# Design review: a nanobody against a DUF2508 family protein from Bacillota

Target, a DUF2508 family protein from Bacillota: MDARLEENLKAVLAKAATLAAGFFEPPRTALPVTDLYTAVEEAKADWVAARQYFETVTDPDLIDFAIFNLEAAERRYTYLLKQARACGGTG

Starting nanobody, numbered sequentially along its chain like the target: QVQLVESGGGLVQAGGSLTLSCVASGRTVRYLTVGWFRQAPGKEREFVAAISSRGGSTNYADSVKGRFTISRDDAKNTVYLQMNSLKPEETAVYYCAAVFATAPRLTPDDYDYWGQGTQVTVSS

Co-folded model of the target and the binder:
């Protein structure tokens, strides 16, 4: 087993655990516009990271976890983007 | 990695029909959301239609609703765009795009993978 591959897998799984932790936080009701814009950018980056993690998953037992993680990140991004558009981008 | 190949473009008379195909290859491609975009000369790339990875949820640009139908055949890893009642202003290069997602995505920036494009020309 290639040690570089194992170390990369550990790094990817640690990133997935960070994303999962954000998933369990309750949604915020409203944010100031500048904080909301930042939150949208961070949520998109998290969604991109979840897409990249999903691409690296090779263990069939992890595919379901990876897709749930990806869906959570996508839904958070979509929600925040909708909120930012509703606020009109006054920032 | 995911690769996308479009086909089915060509010349058609106004009012005619074409079916575009987008074949996806790679690992876990059944989880792709697929969208079609088009770009006419001198114009920005615009959203046409998208279909989600699960449940087949669809979204269409207002300009094509009722005339275009997006569908997928997961056994063939292929997404289709049936285009009916074509208009000359729909002449463009049509691009298939994909991203691992669970809902249709409407913005080109949301997509990770892009095909080479297929030319559709609608003559008056």
């Amino acid at each position: 087993m290639d040690a570089r591959l194992e170390e990369n897998l550990k790094a990817v799984l640690a990133k997935a655990a960070t994303l999962a932790a954000g998933f369990f936080e309750p949604p915020r009701t409203a944010l100031p516009v500048t904080d909301l814009y930042t939150a949208v950018e961070e949520a998109k980056a998290d969604w991109v990271a979840a897409r990249q993690y999903f691409e690296t998953v090779t263990d069939p037992d992890l595919i379901d976890f990876a897709i749930f993680n990806l869906e959570a990140a996508e839904r958070r991004y979509t929600y925040l983007l909708k909120q930012a558009r509703a606020c009109g981008g006054t920032g | 990695q995911v690769q996308l190949v479009e086909s089915g473009g060509g010349l058609v008379q106004a009012g005619g029909s074409l079916t575009l195909s987008c074949v996806a290859s790679g690992r876990t491609v059944r989880y792709l959301t697929v969208g079609w975009f088009r770009q006419a000369p001198g114009k920005e790339r615009e959203f046409v239609a998208a279909i989600s990875s699960r449940g087949g949820s669809t979204n269409y640009a207002d300009s094509v609703k009722g005339r275009f139908t997006i569908s997928r055949d997961d056994a063939k890893n292929t997404v289709y765009l049936q285009m009916n009642s074509l208009k000359p202003e729909e002449t463009a290069v049509y691009y298939c795009a994909a991203v691992f997602a669970t809902a249709p995505r409407l913005t080109p920036d949301d997509y990770d993978y892009w095909g080479q494009g297929t030319q559709v020309t609608v003559s008056s």

All structures and outcomes here were predicted by computer, and none was confirmed by experiment.

## Mutant 1: F100I and T102H

Both mutations fell in the binder's CDR3. F100 lay against target F54 and E55, while T102 touched target E71 and hydrogen-bonded to target E74 through backbone and side chain. When the binder carried F100I and T102H, its predicted affinity fell sharply. No reliable binding pose emerged. Losing the flat aromatic ring or crowding target E74 with an imidazole could each have been responsible. The starting design remained the running best.

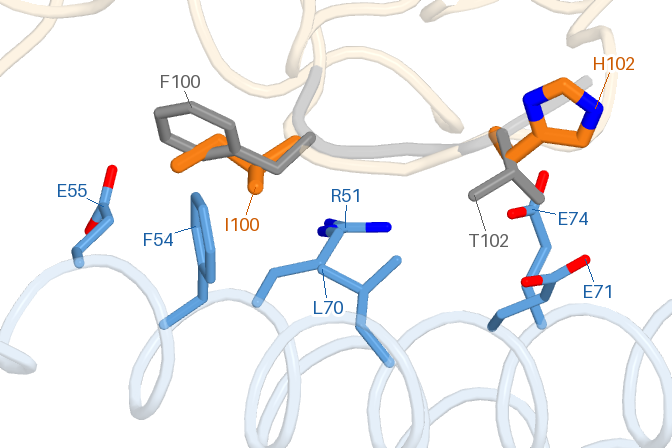
F100I and T102H overlaid on the earlier pose near target F54, E55, E71 and E74, with old side chains gray, new ones orange and target residues blue. The close-ups each come from a single predicted structure, whose polar contacts are dashed; the text follows the consensus of the predictions, so the two can differ.

## Mutant 2: R27V

Binder R27, in CDR1, hydrogen-bonded to the target backbone at E55 and V57. Binding was modelled for R27V, and the result was a loss relative to the running best. The mutant could not be placed with confidence. Valine is short and has no side-chain donor, so it probably gave up the arginine's hold on the target's backbone carbonyls.

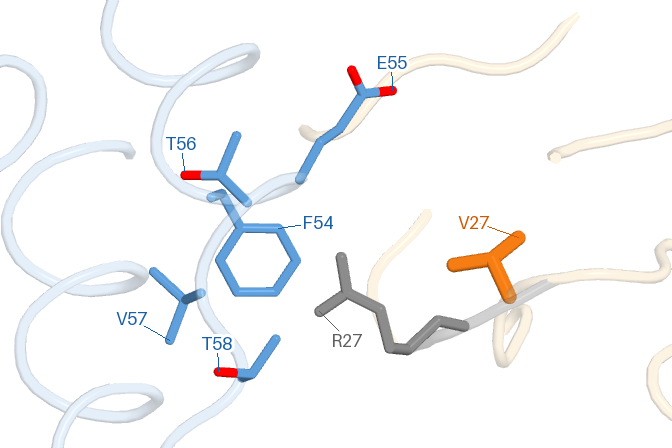
R27V overlaid on the earlier pose, beside the target stretch from F54 to T58.

## Mutant 3: T102N and Y113Q

In CDR3, binder T102 hydrogen-bonded to target E74, and binder Y113 to target E55. T102N with Y113Q left the nanobody a much weaker binder in the prediction. Its position on the target was uncertain. Amides can also donate hydrogen bonds, which suggests that reach and geometry mattered at one or both sites.

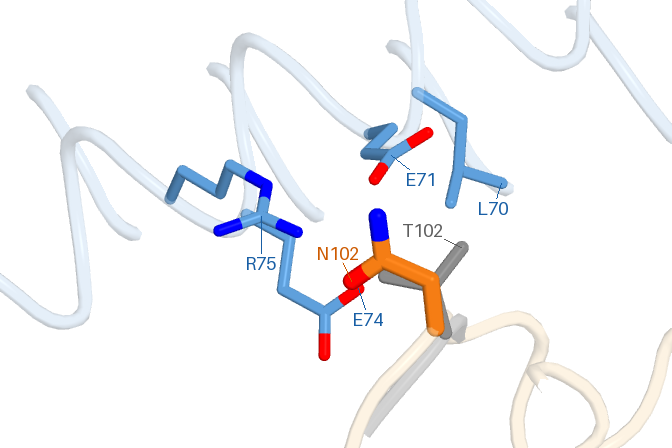
T102N on the earlier pose, among target L70, E71, E74 and R75.

## Mutant 4: R54N and D110S

Binder R54, in CDR2, only grazed target E71, whereas D110, in CDR3, formed a salt bridge with target K44 and rested against target W47. With R54N and D110S in place, computed affinity dropped steeply. There was no dependable pose to inspect. The lost carboxylate seemed the likelier cause, although this mutant could not separate the mutations.

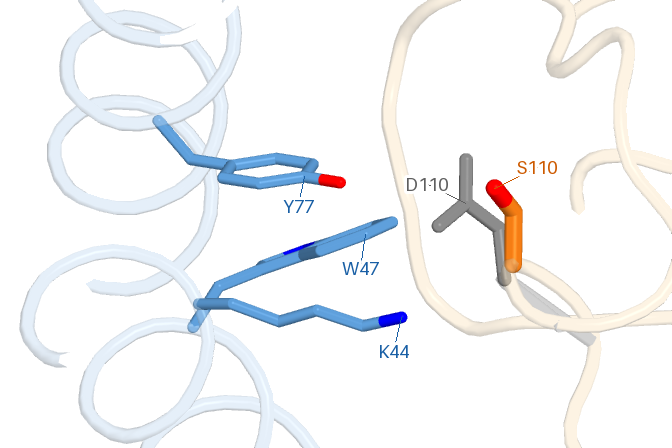
D110S on the earlier pose, with target K44, W47 and Y77.

## Mutant 5: T28M, D109E and D110Y

Binder T28, in CDR1, touched target F54. In CDR3, D109 brushed target K44, the lysine with which D110 was paired. Modelled binding for T28M, D109E and D110Y together showed a large loss against the running best. The new contacts could not be established. A bulky, neutral tyrosine cannot keep a salt bridge, a plausible cause, though the other mutations may have contributed.

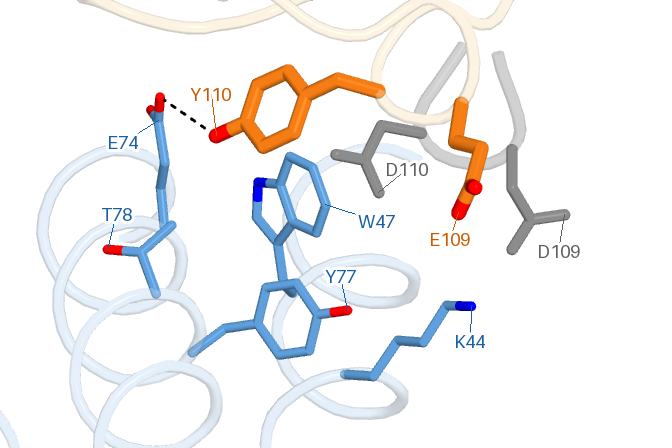
D109E and D110Y near target K44, W47 and Y77.

## Mutant 6: D110S

This mutant changed only binder D110, the CDR3 partner of target K44 and W47. D110S left the nanobody a far weaker predicted binder. No convincing pose was found, but the mutation alone was enough for a loss like that of mutant 4. Serine is small and polar, and tyrosine had been large, so the shared defect was probably the missing negative charge beside target K44.

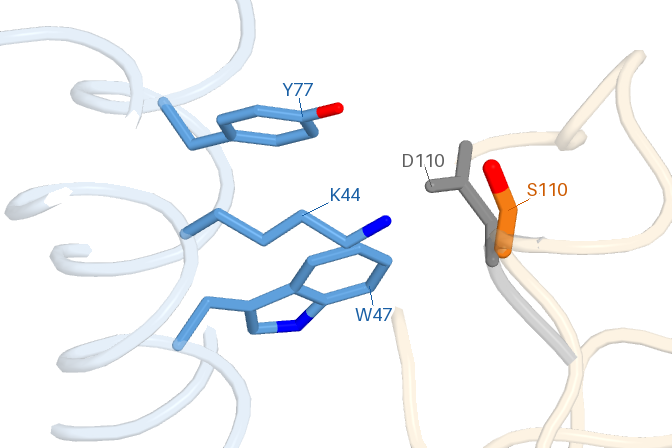
D110S overlaid on the earlier pose, facing target K44, W47 and Y77.

## Mutant 7: F100Y, A101M and Y113R

Within CDR3, F100 leaned on target F54 and E55, A101 lightly touched target W47, L70 and E74, and Y113 hydrogen-bonded to target E55. Once the binder carried F100Y, A101M and Y113R, its expected affinity fell a long way. The complex was too uncertain to interpret. Extra bulk at binder positions 100 and 101 may have kept the loop from seating, but no mutation could be blamed individually.

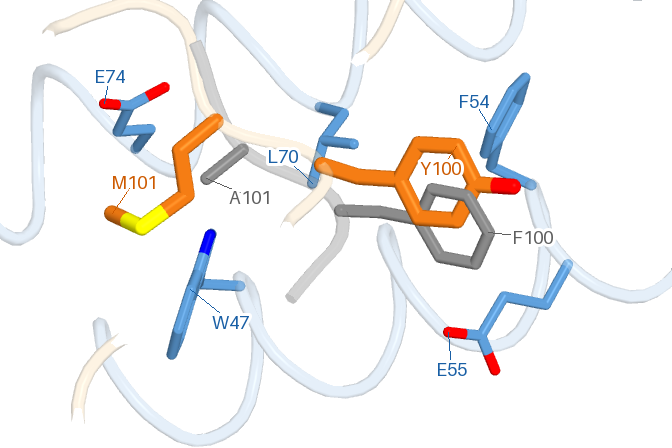
F100Y and A101M with target W47, F54, E55, L70 and E74.

## Mutant 8: T28M and V99D

Binder T28 sat against target F54, and V99, in CDR3, against target R51. Binding was computed for T28M with V99D, and it came out far below the running best. No trustworthy pose showed whether the aspartate paired with target R51. Partly burying a carboxylate in place of valine may have cost more than any attraction repaid. T28M, also present in mutant 5, remained a suspect too.

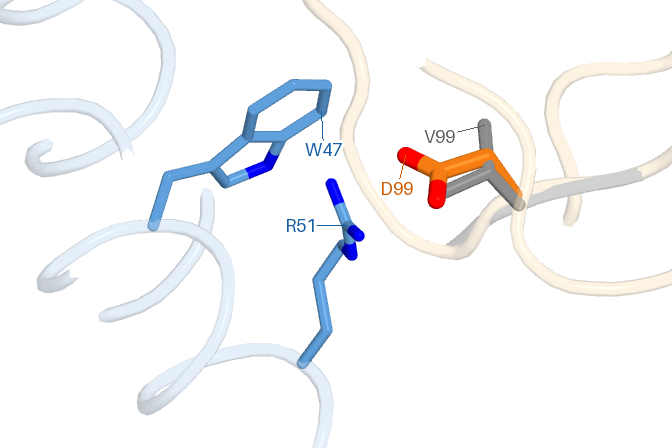
V99D on the earlier pose, next to target W47 and R51.

## Mutant 9: A103L

Binder A103, in CDR3, held target E74 through a backbone hydrogen bond. A103L left the nanobody a stronger binder in the model. Leucine kept that bond and added side-chain contact with target E74 and T78. It probably covered helix surface that a methyl group could not reach, since even polar residues offer carbon atoms to a hydrophobic neighbor. A103L was carried forward in the new running best.

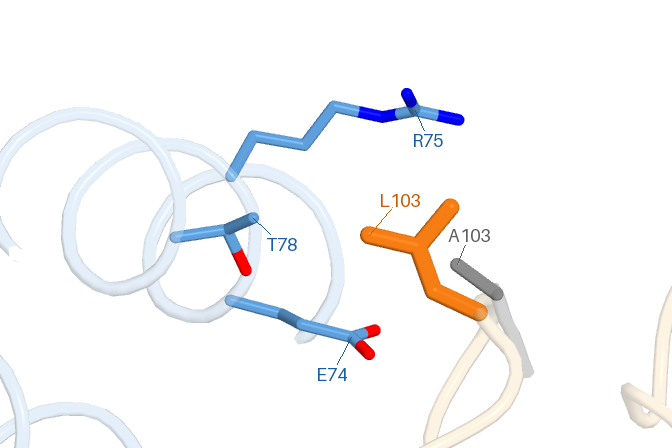
A103L beside target E74, R75 and T78.

## Mutant 10: R27E, Y31K and R54Y

In CDR1, R27 bonded to the target backbone at E55 and V57, and Y31 lay on target F54 and I67. Binder R54 now formed a salt bridge with target E71. With R27E, Y31K and R54Y on the binder, predicted affinity fell heavily. The pose was unresolved. Each mutation had a plausible cost: glutamate cannot donate to carbonyls, lysine brings charge to a hydrophobic patch, and tyrosine cannot form the salt bridge.

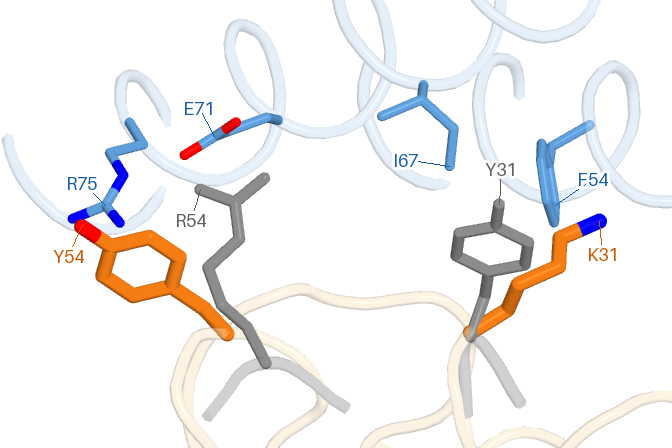
Y31K and R54Y on the earlier pose, with target F54, I67, E71 and R75.

## Mutant 11: T28F and T102S

Binder T28 touched only target F54, while T102 met target E71 and hydrogen-bonded to target E74. Binding was modelled for T28F with T102S, and the result was a gain over the running best. The phenylalanine spread across target F54, V57 and I63, and the serine preserved the threonine's contacts. Fuller coverage of the hydrophobic patch was the likely reason, although neither mutation was tested alone. Both joined A103L in the running best.

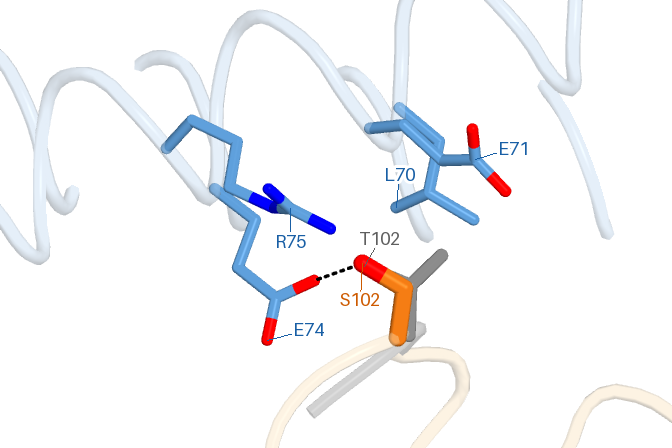
T102S among target L70, E71, E74 and R75.

## Mutant 12: V99T, F100L and L103G

In the running best's CDR3, V99 contacted target W47 and R51, F100 target F54 and E55, and L103 target E74, R75 and T78. V99T, F100L and L103G made for a much weaker predicted binder. The model offered no firm placement. All three mutations reduced nonpolar surface, and glycine may also have loosened the loop.

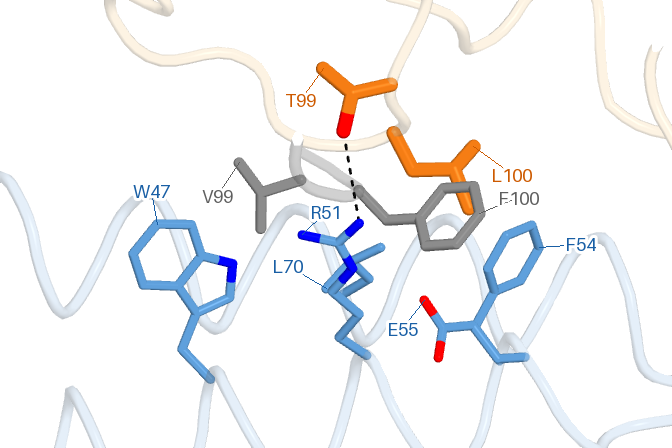
V99T and F100L near target W47, R51, F54 and E55.

## Mutant 13: R54K, G55D and Y113K

In the current model, binder R54 and G55 of CDR2 made no consistent contact with the target, and binder Y113 hydrogen-bonded to target E55. When the binder carried R54K, G55D and Y113K, its predicted affinity rose.

Binder K54 lay against target E71 and formed a salt bridge with it, despite the nearby positive charge of target R75. Binder K113 formed a salt bridge with target E55, and binder D109 gained a backbone hydrogen bond to target K44. Binder D55 found no lasting partner. Better charge pairing with the target's glutamates probably explained the gain, though the credit could not be divided. All three mutations were carried forward.

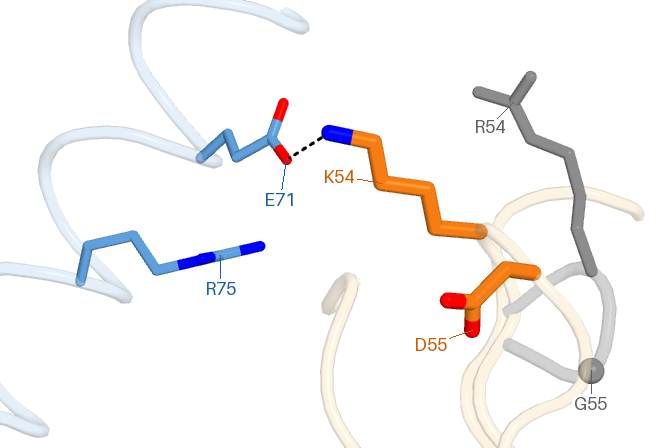
R54K and G55D with target E71 and R75.

## Mutant 14: F28N, F100Y and L103M

Binder F28 covered target F54, V57 and I63, F100 met target F54 and E55, and L103 lay along target E74 and R75. Computed binding for F28N, F100Y and L103M showed a large loss relative to the running best.

N28 no longer engaged the target, and M103 kept target E74 but not R75, while Y100 additionally reached target R51 and L70. Elsewhere, binder K113 lost its salt bridge, and binder K54 and V99 lost their close fit against target E71 and W47, respectively. Uncovering the hydrophobic patch may have outweighed the tyrosine's wider reach, or the tyrosine itself may have shifted the loop.

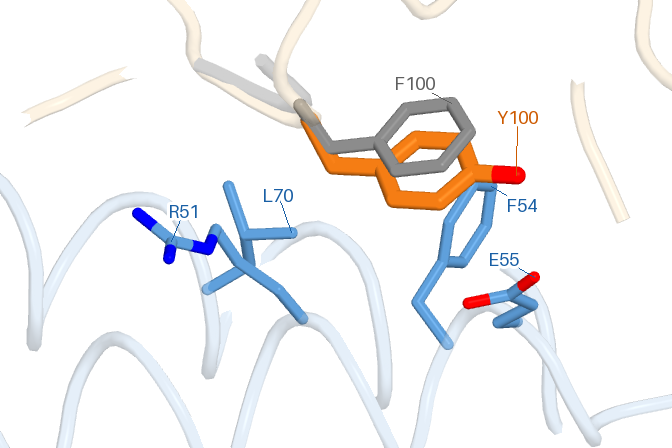
F100Y among target R51, F54, E55 and L70.

## Mutant 15: F28I, S102R and R105Y

Binder F28 occupied the hydrophobic patch, and S102 hydrogen-bonded to target E74. R105, also in CDR3, formed a salt bridge with that glutamate, lay against target W47 and hydrogen-bonded to target T78. With F28I, S102R and R105Y, expected affinity dropped sharply. No pose was reliable. The polar network around target E74 was probably disrupted, and an arginine at binder position 102 did not rescue the mutant.

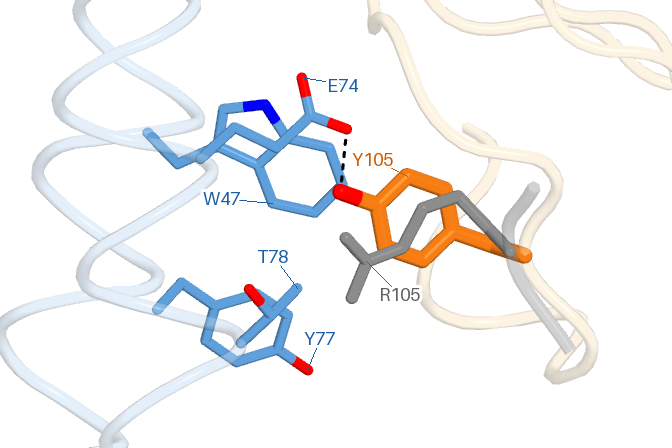
R105Y beside target W47, E74, Y77 and T78.

## Mutant 16: F28S, K54R and R105Y

Binder F28 rested on target F54, V57 and I63, K54 paired with target E71, and R105 linked target W47, E74 and T78. Given F28S, K54R and R105Y, the binder's predicted affinity fell greatly. Its placement was again unclear. Arginine had occupied binder position 54 in earlier running bests, so the loss of the ring at 28 or the charge at 105 seemed the likelier cause.

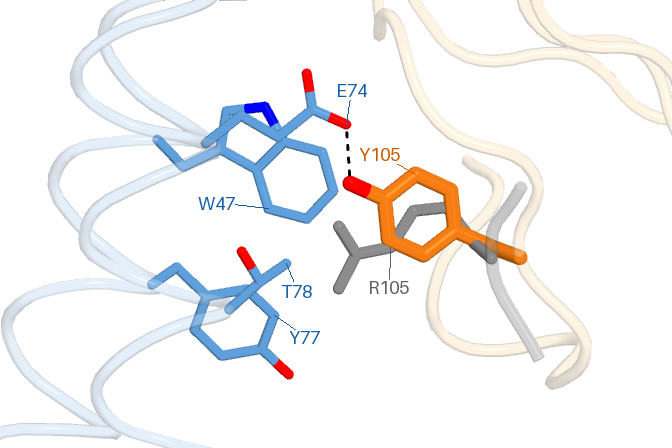
R105Y with target W47, E74, Y77 and T78 around it.

## Mutant 17: Y31L, V99T and R105N

Binder Y31 contacted target F54 and I67, V99 target W47 and R51, and R105 target W47, E74 and T78. Binding was modelled for Y31L, V99T and R105N, and the result was a heavy loss against the running best.

L31 reached only target F54, T99 traded its nonpolar contacts for a hydrogen bond to target R51, and N105 had no stable partner. Binder F28 slipped off target V57, binder K54 and S102 no longer nestled against target E71, and binder D112 came near the like-charged target E55. The shorter or more polar side chains appeared to have unsettled the interface well beyond their own positions.

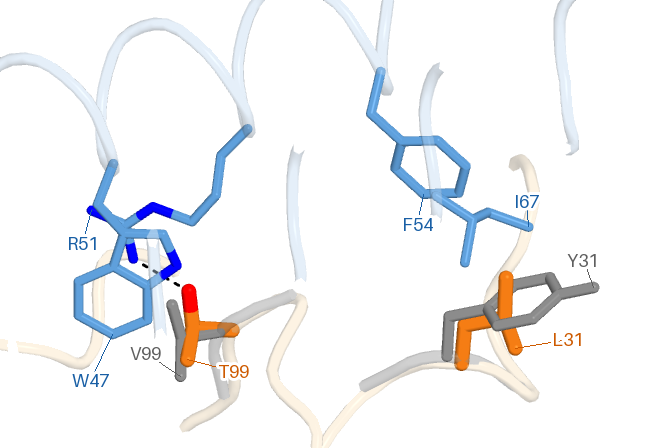
Y31L and V99T with target W47, R51, F54 and I67.

## Mutant 18: A101S, S102R and D112A

In CDR3, A101 skimmed target W47 and E74, S102 engaged target E71 and E74, and D112 formed a salt bridge with target R51. A101S, S102R and D112A left the nanobody a far weaker binder by prediction. No credible pose resulted. Arginine may have been too large for the serine's site despite the nearby glutamates, and alanine could not pair with target R51.

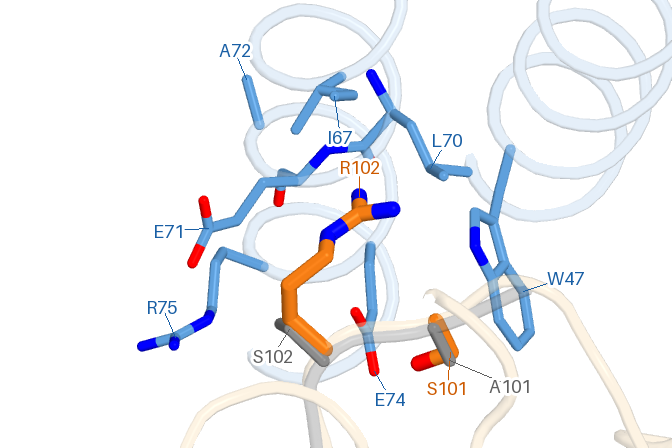
A101S and S102R on the earlier pose, near target W47, L70, E71 and E74.

## Mutant 19: L103H and D112W

Binder L103 lay along target E74 and R75, and binder D112 paired with target R51. When the binder carried L103H and D112W, its computed affinity fell steeply. The new contacts could not be read. Histidine may have suited the helix surface less well than leucine, and tryptophan replaced a complementary charge with bulk, so either could have caused the loss.

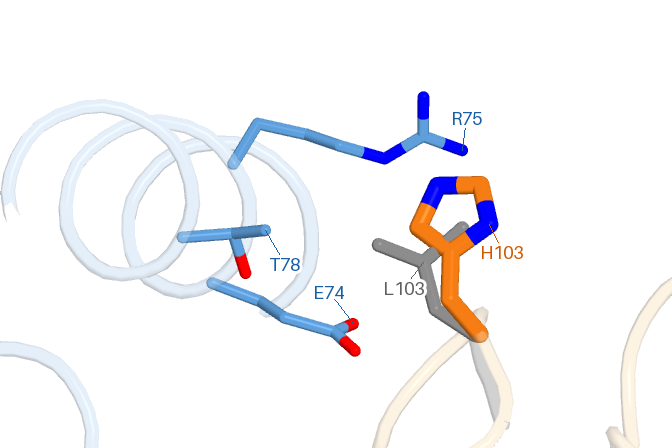
L103H on the earlier pose, beside target E74, R75 and T78.

## The best design

Mutant 13 was the best overall, with far better predicted binding than the starting design. It carried T28F, R54K, G55D, T102S, A103L and Y113K, and its interface was modelled with confidence.

Final sequence: QVQLVESGGGLVQAGGSLTLSCVASGRFVRYLTVGWFRQAPGKEREFVAAISSKDGSTNYADSVKGRFTISRDDAKNTVYLQMNSLKPEETAVYYCAAVFASLPRLTPDDYDKWGQGTQVTVSS

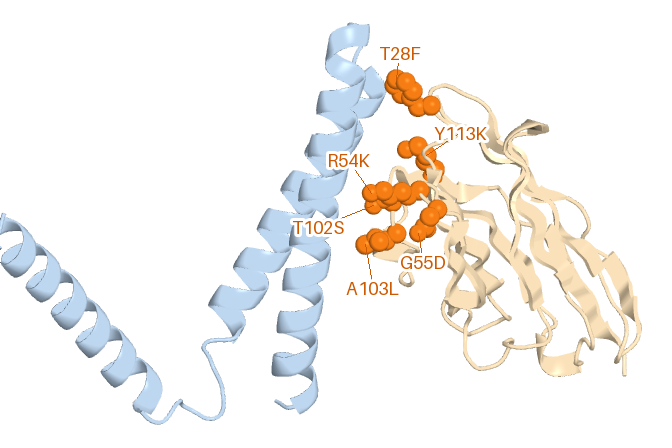
The whole final complex, with the target pale blue, the binder pale orange and side chains that differ from the start as orange spheres.

## What this target wants from a binder

The predictions favored aromatic cover around target F54. Binder F28, Y31 and F100 all met that residue, with F28 extending to target V57 and I63, and Y31 to target I67. Aliphatic side chains suited binder position 99, against target W47 and R51, and position 103, where leucine gave the only gain traced to a single mutation.

Around target E74, the models favored a small hydroxyl side chain at binder position 102 and arginine at 105, with alanine retained at 101. Elsewhere they favored complementary charges: binder D110 with target K44, D112 with target R51, K54 with target E71, and K113 with target E55. Binder R27 held the target backbone. Of these polar residues, only D110 and R27 were supported by single mutations.

The predictions therefore argued most directly against removing the carboxylate at binder position 110 or the arginine at 27. On the less direct evidence of combined mutations, they also discouraged larger side chains at 101 and 102, polar ones at 28 and 99, and replacement of Y31, F100, R105 or D112.